Mutating a nanobody against DEHA2F13706p

Target, DEHA2F13706p: MGRKLISSGSTFEKEIGYSRAVVVGEMVFVSGTTGYDYTTMEISDNVIEQADQTIRNIENALVEAGSCLQDVVKVTYILPDASEFERCWPTLRKYFGNIKPAATMISAKLADISMKIEIEVIALKVH

Starting nanobody (VHH): QVQLQESGGGLVQPGGSLRLSCAASGRTSGKLAMSWFRQAPGKEREFVATALYSGDNTFYADSVQGRFTVSRDNAKNTVYLQMNSLKPEDTAVYYCAIGPPFSPSYDAAYWGQGTQVTVSS

Predicted starting complex, target first:
């Protein structure tokens, strides 16, 4: 079974040894994603806005991998401040409310203090 | 548009030290990673060090770990690379870059023009 690496072209992919996403058969594994807007190169101070941007960034990676948000079967939310999770619920429901993937939320520090939420997904493509 | 200007390169003897600076100007909203890369003649550009926005999180290539220190001044939008115990293998053009940490596209990163570092006896 071959694998397809979805690359962002980032210099960090080579140095760290990771891919934006990995496709193996029907499965798509999207790397942990944060709320940077890659057109403006900014990140919001608001966790709700970060969650929204993060899921849009994930959707873009899924589309490049031949998938979509409807295909998501597992989601993991990582927030440095667990008390902020409830503020994100309306946004999470907007994207995942009808998809209802298996979910995990944990509280942990992220790579930079500006990051208030990181989201990781696994999708199963529909043929 | 963001512009990056490196400085501080030069000729130094093995075991010596240099300090590189890179100042960012233009629209630099300040929550980007600032990184150093280098390219020796005939080789691919390679990662050297990065300082994430908070400054608490730094990352180094194995080849420079313990000898180089990256730091940044967010008020001045400037990243520094303190290079100690320099070796001939460190000879390269050093580039600074800024962009979202772990960017999904290298096209989102801004790059400087580079500064030459030469380590020779």
């Amino acid at each position: 079974m071959g694998r397809k690496l979805i690359s962002s072209g980032s210099t960090f992919e080579k140095e760290i040894g990771y891919s934006r996403a990995v496709v193996v058969g029907e499965m798509v594994f999207v790397s942990g994603t944060t709320g940077y807007d890659y057109t403006t190169m900014e990140i919001s101070d608001n966790v709700i806005e970060q969650a929204d941007q993060t899921i849009r960034n994930i959707e873009n990676a899924l589309v490049e991998a031949g998938s979509c948000l409807q295909d998501v079967v597992k989601v993991t939310y990582i927030l440095p401040d667990a008390s902020e999770f409830e503020r994100c619920w309306p946004t999470l429901r907007k994207y995942f409310g009808n998809i209802k993937p298996a979910a995990t939320m944990i509280s942990a520090k992220l790579a930079d203090i500006s990051m208030k939420i990181e989201i990781e997904v696994i999708a199963l493509k529909v043929h | 548009q963001v512009q990056l200007q490196e400085s501080g390169g030069g000729l130094v003897q093995p075991g010596g030290s240099l300090r590189l600076s890179c100042a960012a100007s233009g629209r630099t909203s300040g929550k980007l990673a600032m990184s150093w890369f280098r390219q020796a003649p005939g080789k691919e550009r390679e990662f050297v060090a990065t300082a994430l926005y908070s400054g608490d999180n730094t990352f180094y290539a194995d080849s420079v770990q313990g000898r180089f220190t990256v730091s940044r001044d967010n008020a001045k939008n400037t990243v520094y690379l303190q290079m100690n115990s320099l070796k001939p293998e460190d000879t390269a053009v050093y580039y600074c870059a800024i962009g979202p940490p772990f960017s999904p596209s290298y096209d989102a990163a801004y790059w400087g023009q580079g500064t030459q570092v030469t380590v020779s006896s």

The site has three parts. Target residues S8 to R20 include a helix bearing T11, F12 and I16, which faces the nanobody's framework, CDR2 and CDR3. A target loop carrying Y36, Y38 and M41 meets CDR1 and CDR3, and another, from A111 to M115, lies mainly against CDR2.

All structures and binding effects here come from computation, and none has been measured. Residues are numbered sequentially along each chain, without an antibody numbering scheme. Every mutation is in the binder, and each mutant is built on the best design so far and compared with it.

1. F102R puts arginine in place of a CDR3 ring that rests on target F12 and I16. Does predicted binding go up, go down or stay flat? Result: Down. The mutant cannot be placed reliably on the target, and the starting design stays. A charged side chain probably suits this hydrophobic face of the helix poorly.

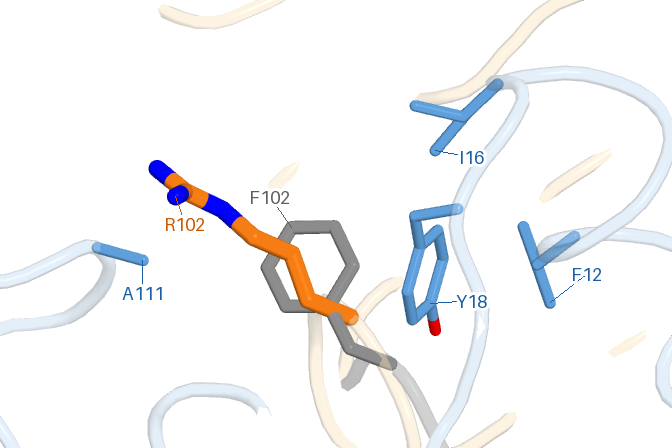
F102R, with the old side chain in gray, the new one in orange, and target F12, I16, Y18 and A111 in blue. Only one of the repeated predictions is pictured each time, with dashes for its possible hydrogen bonds; a bond that most other predictions lack is treated as absent in the text.

2. Y106T shortens a CDR3 residue that lies against target G9 and shares a backbone hydrogen bond with target S8. True or false: the mutant is predicted to bind less tightly. Result: False; predicted binding is roughly equal, and the mutation is not kept. Threonine loses the hydrogen bond and only grazes G9, which suggests that these contacts contribute little.

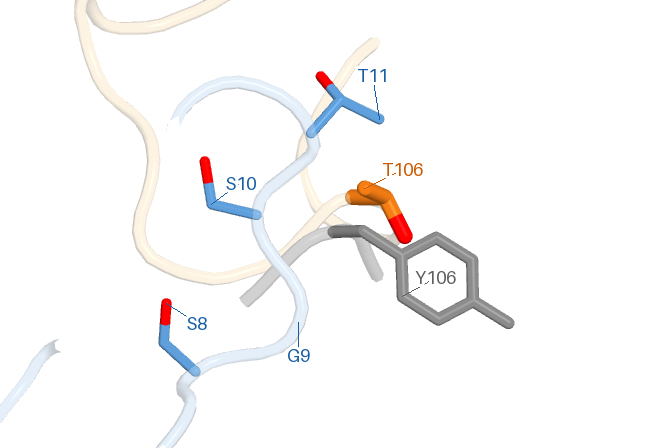
Y106T beside target S8, G9, S10 and T11.

3. Y53L changes a CDR2 residue whose backbone hydrogen-bonds to target D112. True or false: predicted binding changes very little. Result: False; it deteriorates, and tyrosine stays. No dependable bound arrangement emerges. Leucine could make the same backbone bond, so that contact does not explain the loss.

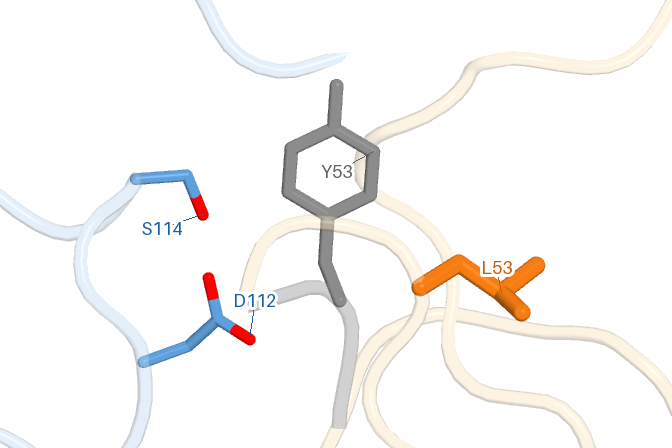
Y53L with target D112 and S114.

4. Y110N replaces a CDR3 ring that leans on target M41 with a small polar amide. Is predicted binding up, down or flat? Result: Up, and Y110N is carried forward. Asparagine hardly reaches M41. Binder P104 and Y106 lose their backbone hydrogen bonds to target S8, although P104 now nestles against it. These contacts offer no clear reason for the gain.

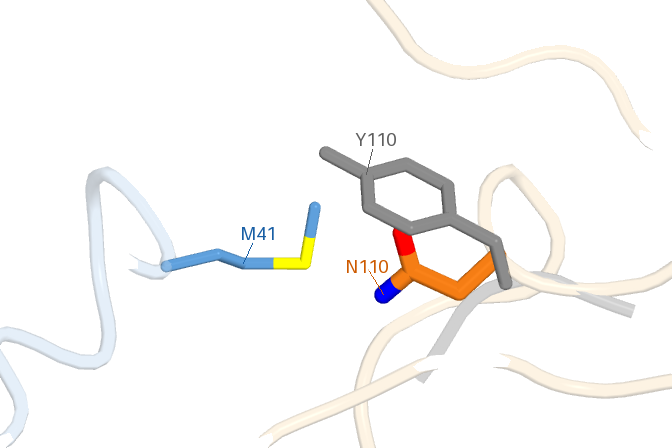
Y110N next to target M41.

5. L52V trims a CDR2 side chain that sits against target A111 and D112. True or false: the mutant is expected to bind less tightly than the best design so far. Result: True, predicted binding weakens, and leucine stays. The mutant's placement is uncertain. Valine is shorter and branches nearer the backbone, so it may fit this target loop less well in the present design.

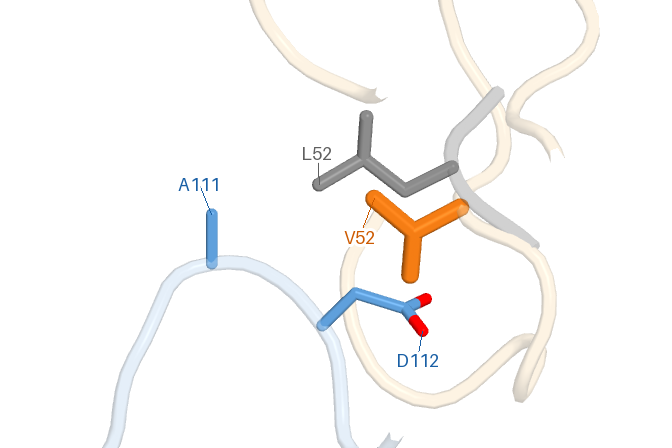
L52V with target A111 and D112.

6. K31L/L52W alters two loops. In CDR1, K31 forms a salt bridge with target D45, touches S114 and hydrogen-bonds through its backbone to Y36, while in CDR2, L52 contacts target A111 and D112. True or false: the pair makes little difference to computed binding. Result: False; it falls sharply, and both mutations are dropped. No convincing complex is modelled. Leucine cannot form the salt bridge and tryptophan may crowd the target loop, but their effects cannot be separated.

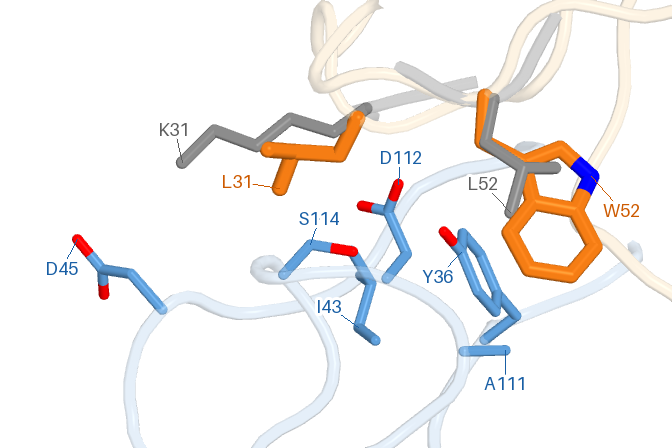
K31L/L52W among target Y36, I43, D45, A111, D112 and S114.

7. P101F puts a large aromatic group where a CDR3 proline meets target Y36 and M115. Does predicted binding rise, fall or hold? Result: It falls, so proline stays. The new contacts cannot be assigned with confidence. Phenylalanine may be too large for the space, and the loop may need proline's rigidity.

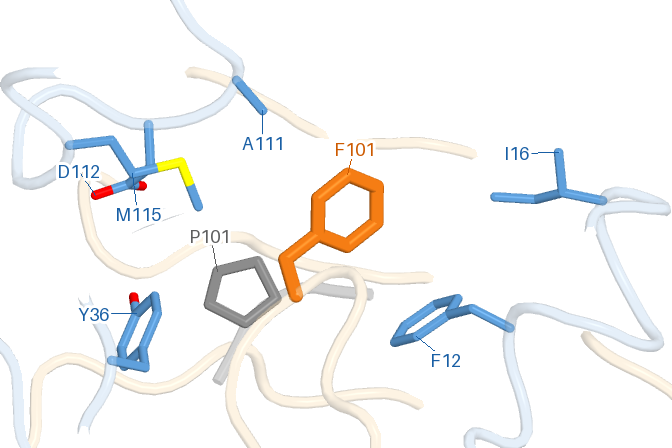
P101F amid target F12, I16, Y36, A111, D112 and M115.

8. S54W replaces a CDR2 serine that hydrogen-bonds to target D112 through both backbone and side chain. True or false: modelled binding becomes weaker. Result: True, by a large margin, and serine stays. The mutant finds no well-defined position on the target. A small hydroxyl is a good partner for aspartate, and tryptophan probably hurts both by removing it and by adding bulk.

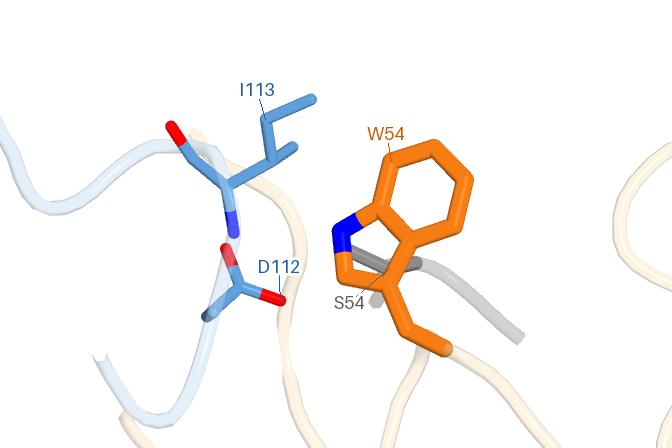
S54W beside target D112 and I113.

9. P100A removes a CDR3 proline ring that lies against target Y36 and Y38. True or false: predicted binding is nearly unchanged. Result: False; it deteriorates greatly, and proline stays. The bound geometry is left in doubt. Proline stacks well on aromatic rings and restrains the backbone, and alanine likely gives up both benefits.

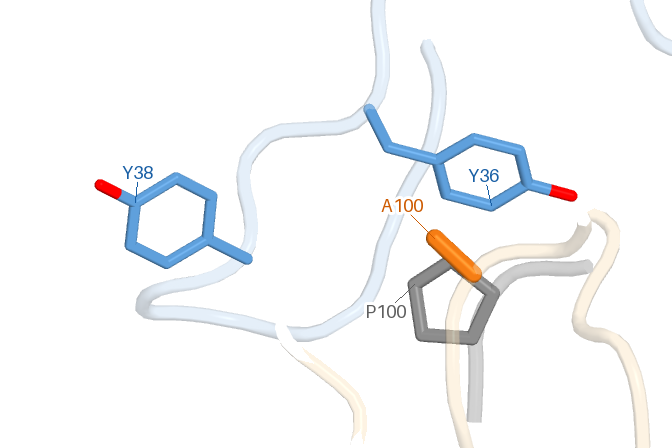
P100A with target Y36 and Y38.

10. G30I/S35M enlarges two CDR1 residues: G30, which brushes target M41 and E42, and S35, which just reaches target F12. Is computed binding up, down or flat? Result: Down, and neither is kept. Isoleucine has no lasting target contact, while methionine settles on F12. Binder K31, Y53 and Y106 gain contacts with target I43, D112 and S10, respectively, but binder F47 leaves F12 and binder S29 loses a hydrogen bond to target E42. Methionine may displace a better contact, though neither mutation is tested alone.

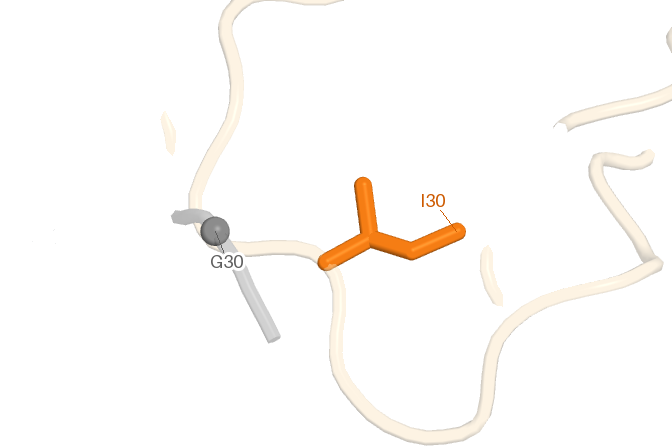
G30I, with the old binder laid onto the new pose and no target residue near enough to draw.

11. P104I exchanges a CDR3 proline touching target S8 and Y38 for isoleucine. True or false: the mutant is predicted to bind less tightly. Result: False; it is predicted to bind more tightly, and P104I joins Y110N. The residue now makes backbone hydrogen bonds with target T11 and rests on F12. Binder F102 gains a backbone bond to target S10 as S103 loses one, binder Y106 meets T11, and binder T50 leaves F12. Unlike proline, isoleucine has a backbone NH to donate, which may help the loop settle against the helix.

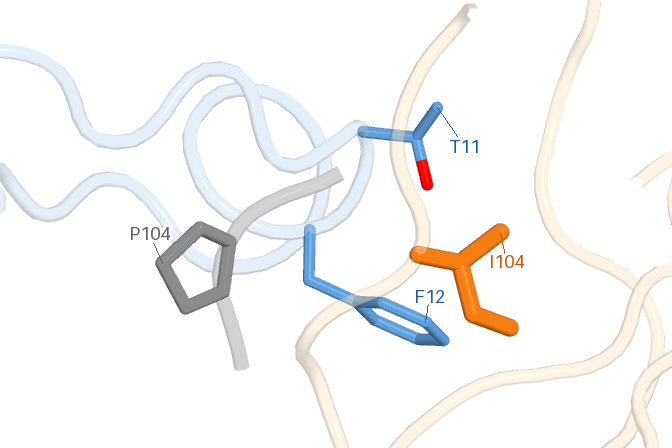
P104I with target T11 and F12, the old binder laid onto the new pose.

12. L52V returns, now in a design where the leucine contacts only target A111. True or false: predicted binding changes very little. Result: True, and leucine is retained. Valine touches target D112 instead. The same mutation was harmful before P104I, so the rearranged interface may depend less on leucine's reach.

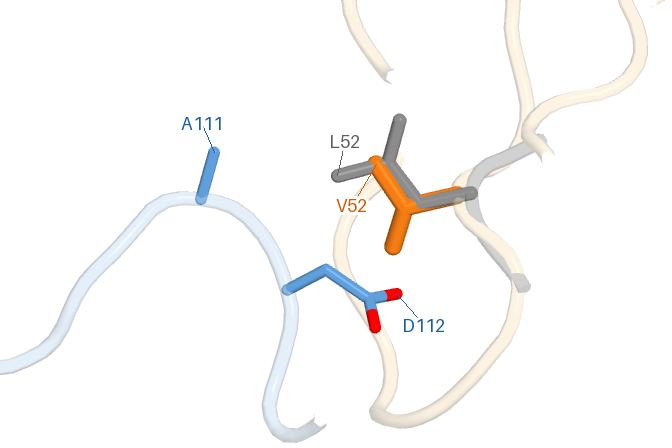
L52V alongside target A111 and D112.

13. T50I/S103R changes a CDR2 threonine with no persistent target contact and a CDR3 serine that skims target S10, F12 and Y38. Does predicted binding go up, go down or stay flat? Result: Up, and both are carried forward. Isoleucine contacts F12, while arginine lies along Y38 and hydrogen-bonds to it, despite approaching the like charge of target R20. The added contacts plausibly outweigh that repulsion, but neither mutation can take the credit alone.

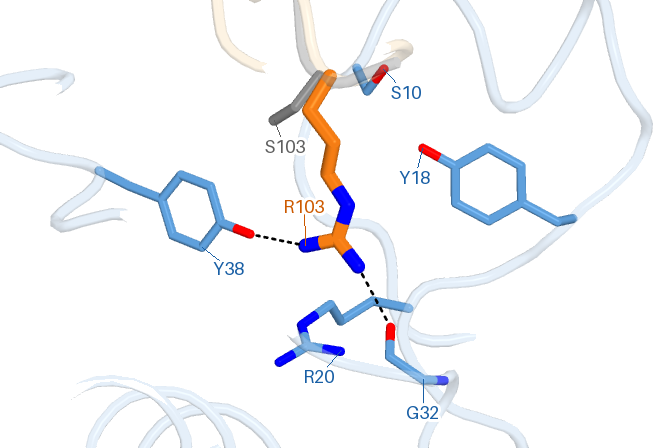
S103R among target S10, Y18, R20, G32 and Y38.

14. F102L puts a smaller hydrophobic group at the CDR3 position that covers target F12 and I16 and makes backbone hydrogen bonds to target S10 and Y18. True or false: computed binding weakens. Result: True, so phenylalanine stays. Leucine keeps the bonds and the F12 contact but loses I16, while binder S54 gains contact with target I113. Together with F102R, this suggests that the position needs both hydrophobicity and the ring's reach.

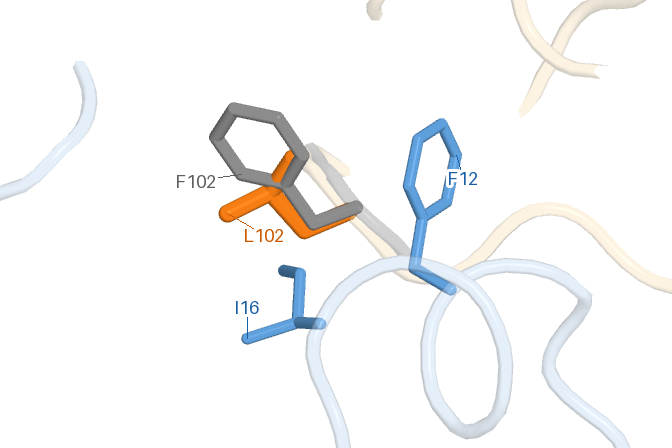
F102L with target F12 and I16.

15. I50V/I98T shrinks a CDR2 side chain resting on target F12 and a CDR3 side chain at the fringe of target M41. True or false: predicted binding hardly moves. Result: True, and the pair is not adopted. Valine still reaches F12, and threonine remains marginal at M41. The preserved contacts probably account for the level outcome.

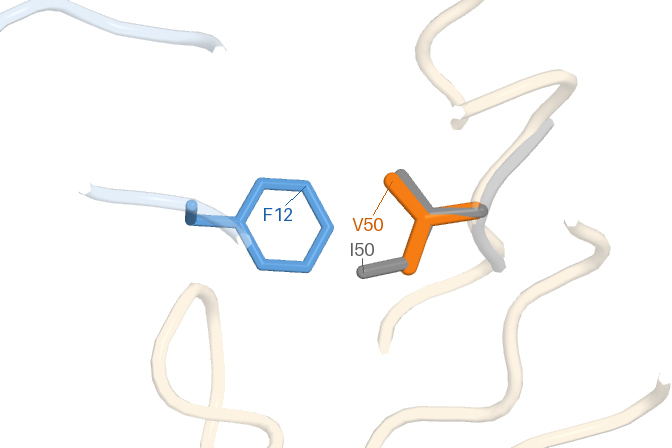
I50V next to target F12.

16. G30Y adds an aromatic side chain at a CDR1 glycine that now has no consistent target contact. Is modelled binding up, down or flat? Result: Up, and G30Y is kept. Tyrosine makes no stable contact either, but binder R27 now lies against target M41 and hydrogen-bonds to the backbone of T40 and M41. The benefit seems indirect, perhaps through a change in CDR1 shape. Bulk alone may not suffice, since G30I/S35M brought no such R27 contacts.

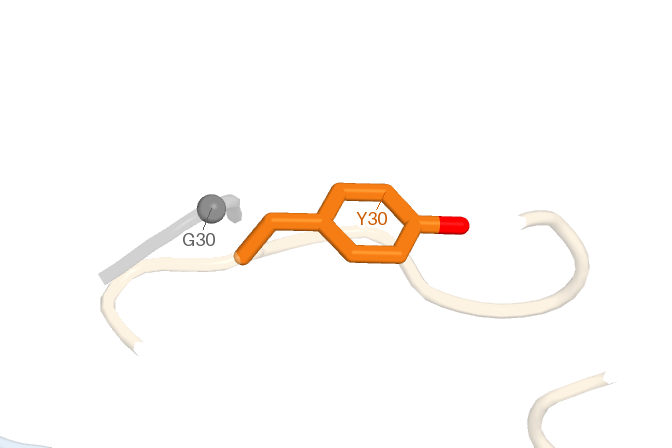
G30Y, with no target residue close enough to draw.

17. S35I places a branched hydrophobic group at the CDR1 serine that lightly touches target F12. True or false: the mutant is expected to bind less tightly than the best design so far. Result: True, predicted binding is far weaker, and serine stays. Isoleucine presses on F12, and binder S105 gains a hydrogen bond to the backbone of target G9. However, binder F37 loses F12, and binder R27 loses its packing and hydrogen bond with target M41. As with G30I/S35M, a larger residue at position 35 appears to reach F12 at a framework ring's expense.

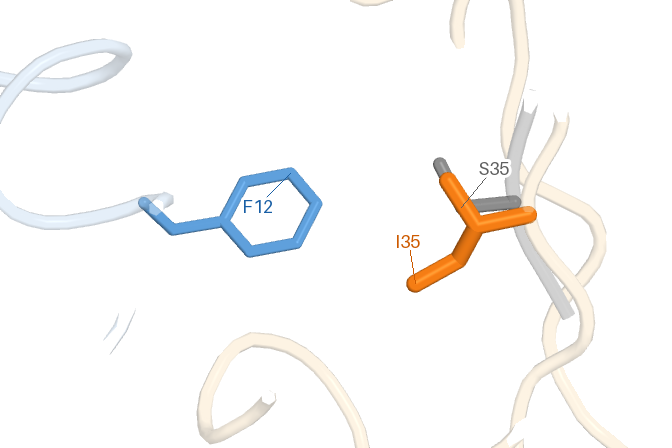
S35I beside target F12.

The best design overall is mutant 16, carrying G30Y/T50I/S103R/P104I/Y110N. It is predicted to bind far better than the starting nanobody, with moderate confidence in the modelled interface.

Final sequence: QVQLQESGGGLVQPGGSLRLSCAASGRTSYKLAMSWFRQAPGKEREFVAIALYSGDNTFYADSVQGRFTVSRDNAKNTVYLQMNSLKPEDTAVYYCAIGPPFRISYDAANWGQGTQVTVSS

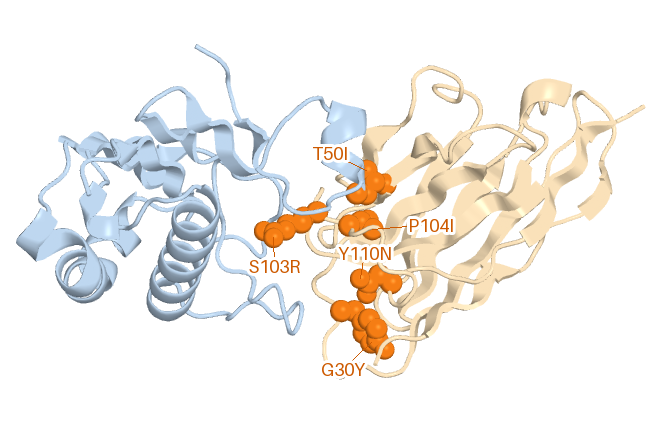
The whole final complex, with the target in pale blue, the binder in pale orange and side chains that differ from the start as orange spheres.

At the target helix, the predictions favor a hydrophobic surround for F12, supplied by binder F37, F47, F102 and I104, with isoleucine or probably valine at position 50. Phenylalanine at binder position 102 also reaches target I16, and isoleucine at 104 offers backbone hydrogen bonds to target T11.

Against target Y36 and Y38, they favor prolines at binder positions 100 and 101, along with R103, whose benefit is seen only together with I50. At the target loop around D112, they favor a small hydrogen-bonding serine at binder position 54, tyrosine at 53 and leucine at 52, where valine is tolerated only after P104I. Near target M41, they prefer binder N110 and Y30, although neither makes much direct contact. Binder R27, K31 and E44 form modelled salt bridges with target E42, D45 and K14, respectively, but none is tested alone.

The predictions argue against charge or a smaller side chain at binder position 102, bulk at 35 or 54, the K31L/L52W pair, and replacing P100 or P101. They also caution against adding a hydrophobic contact that displaces one already in place.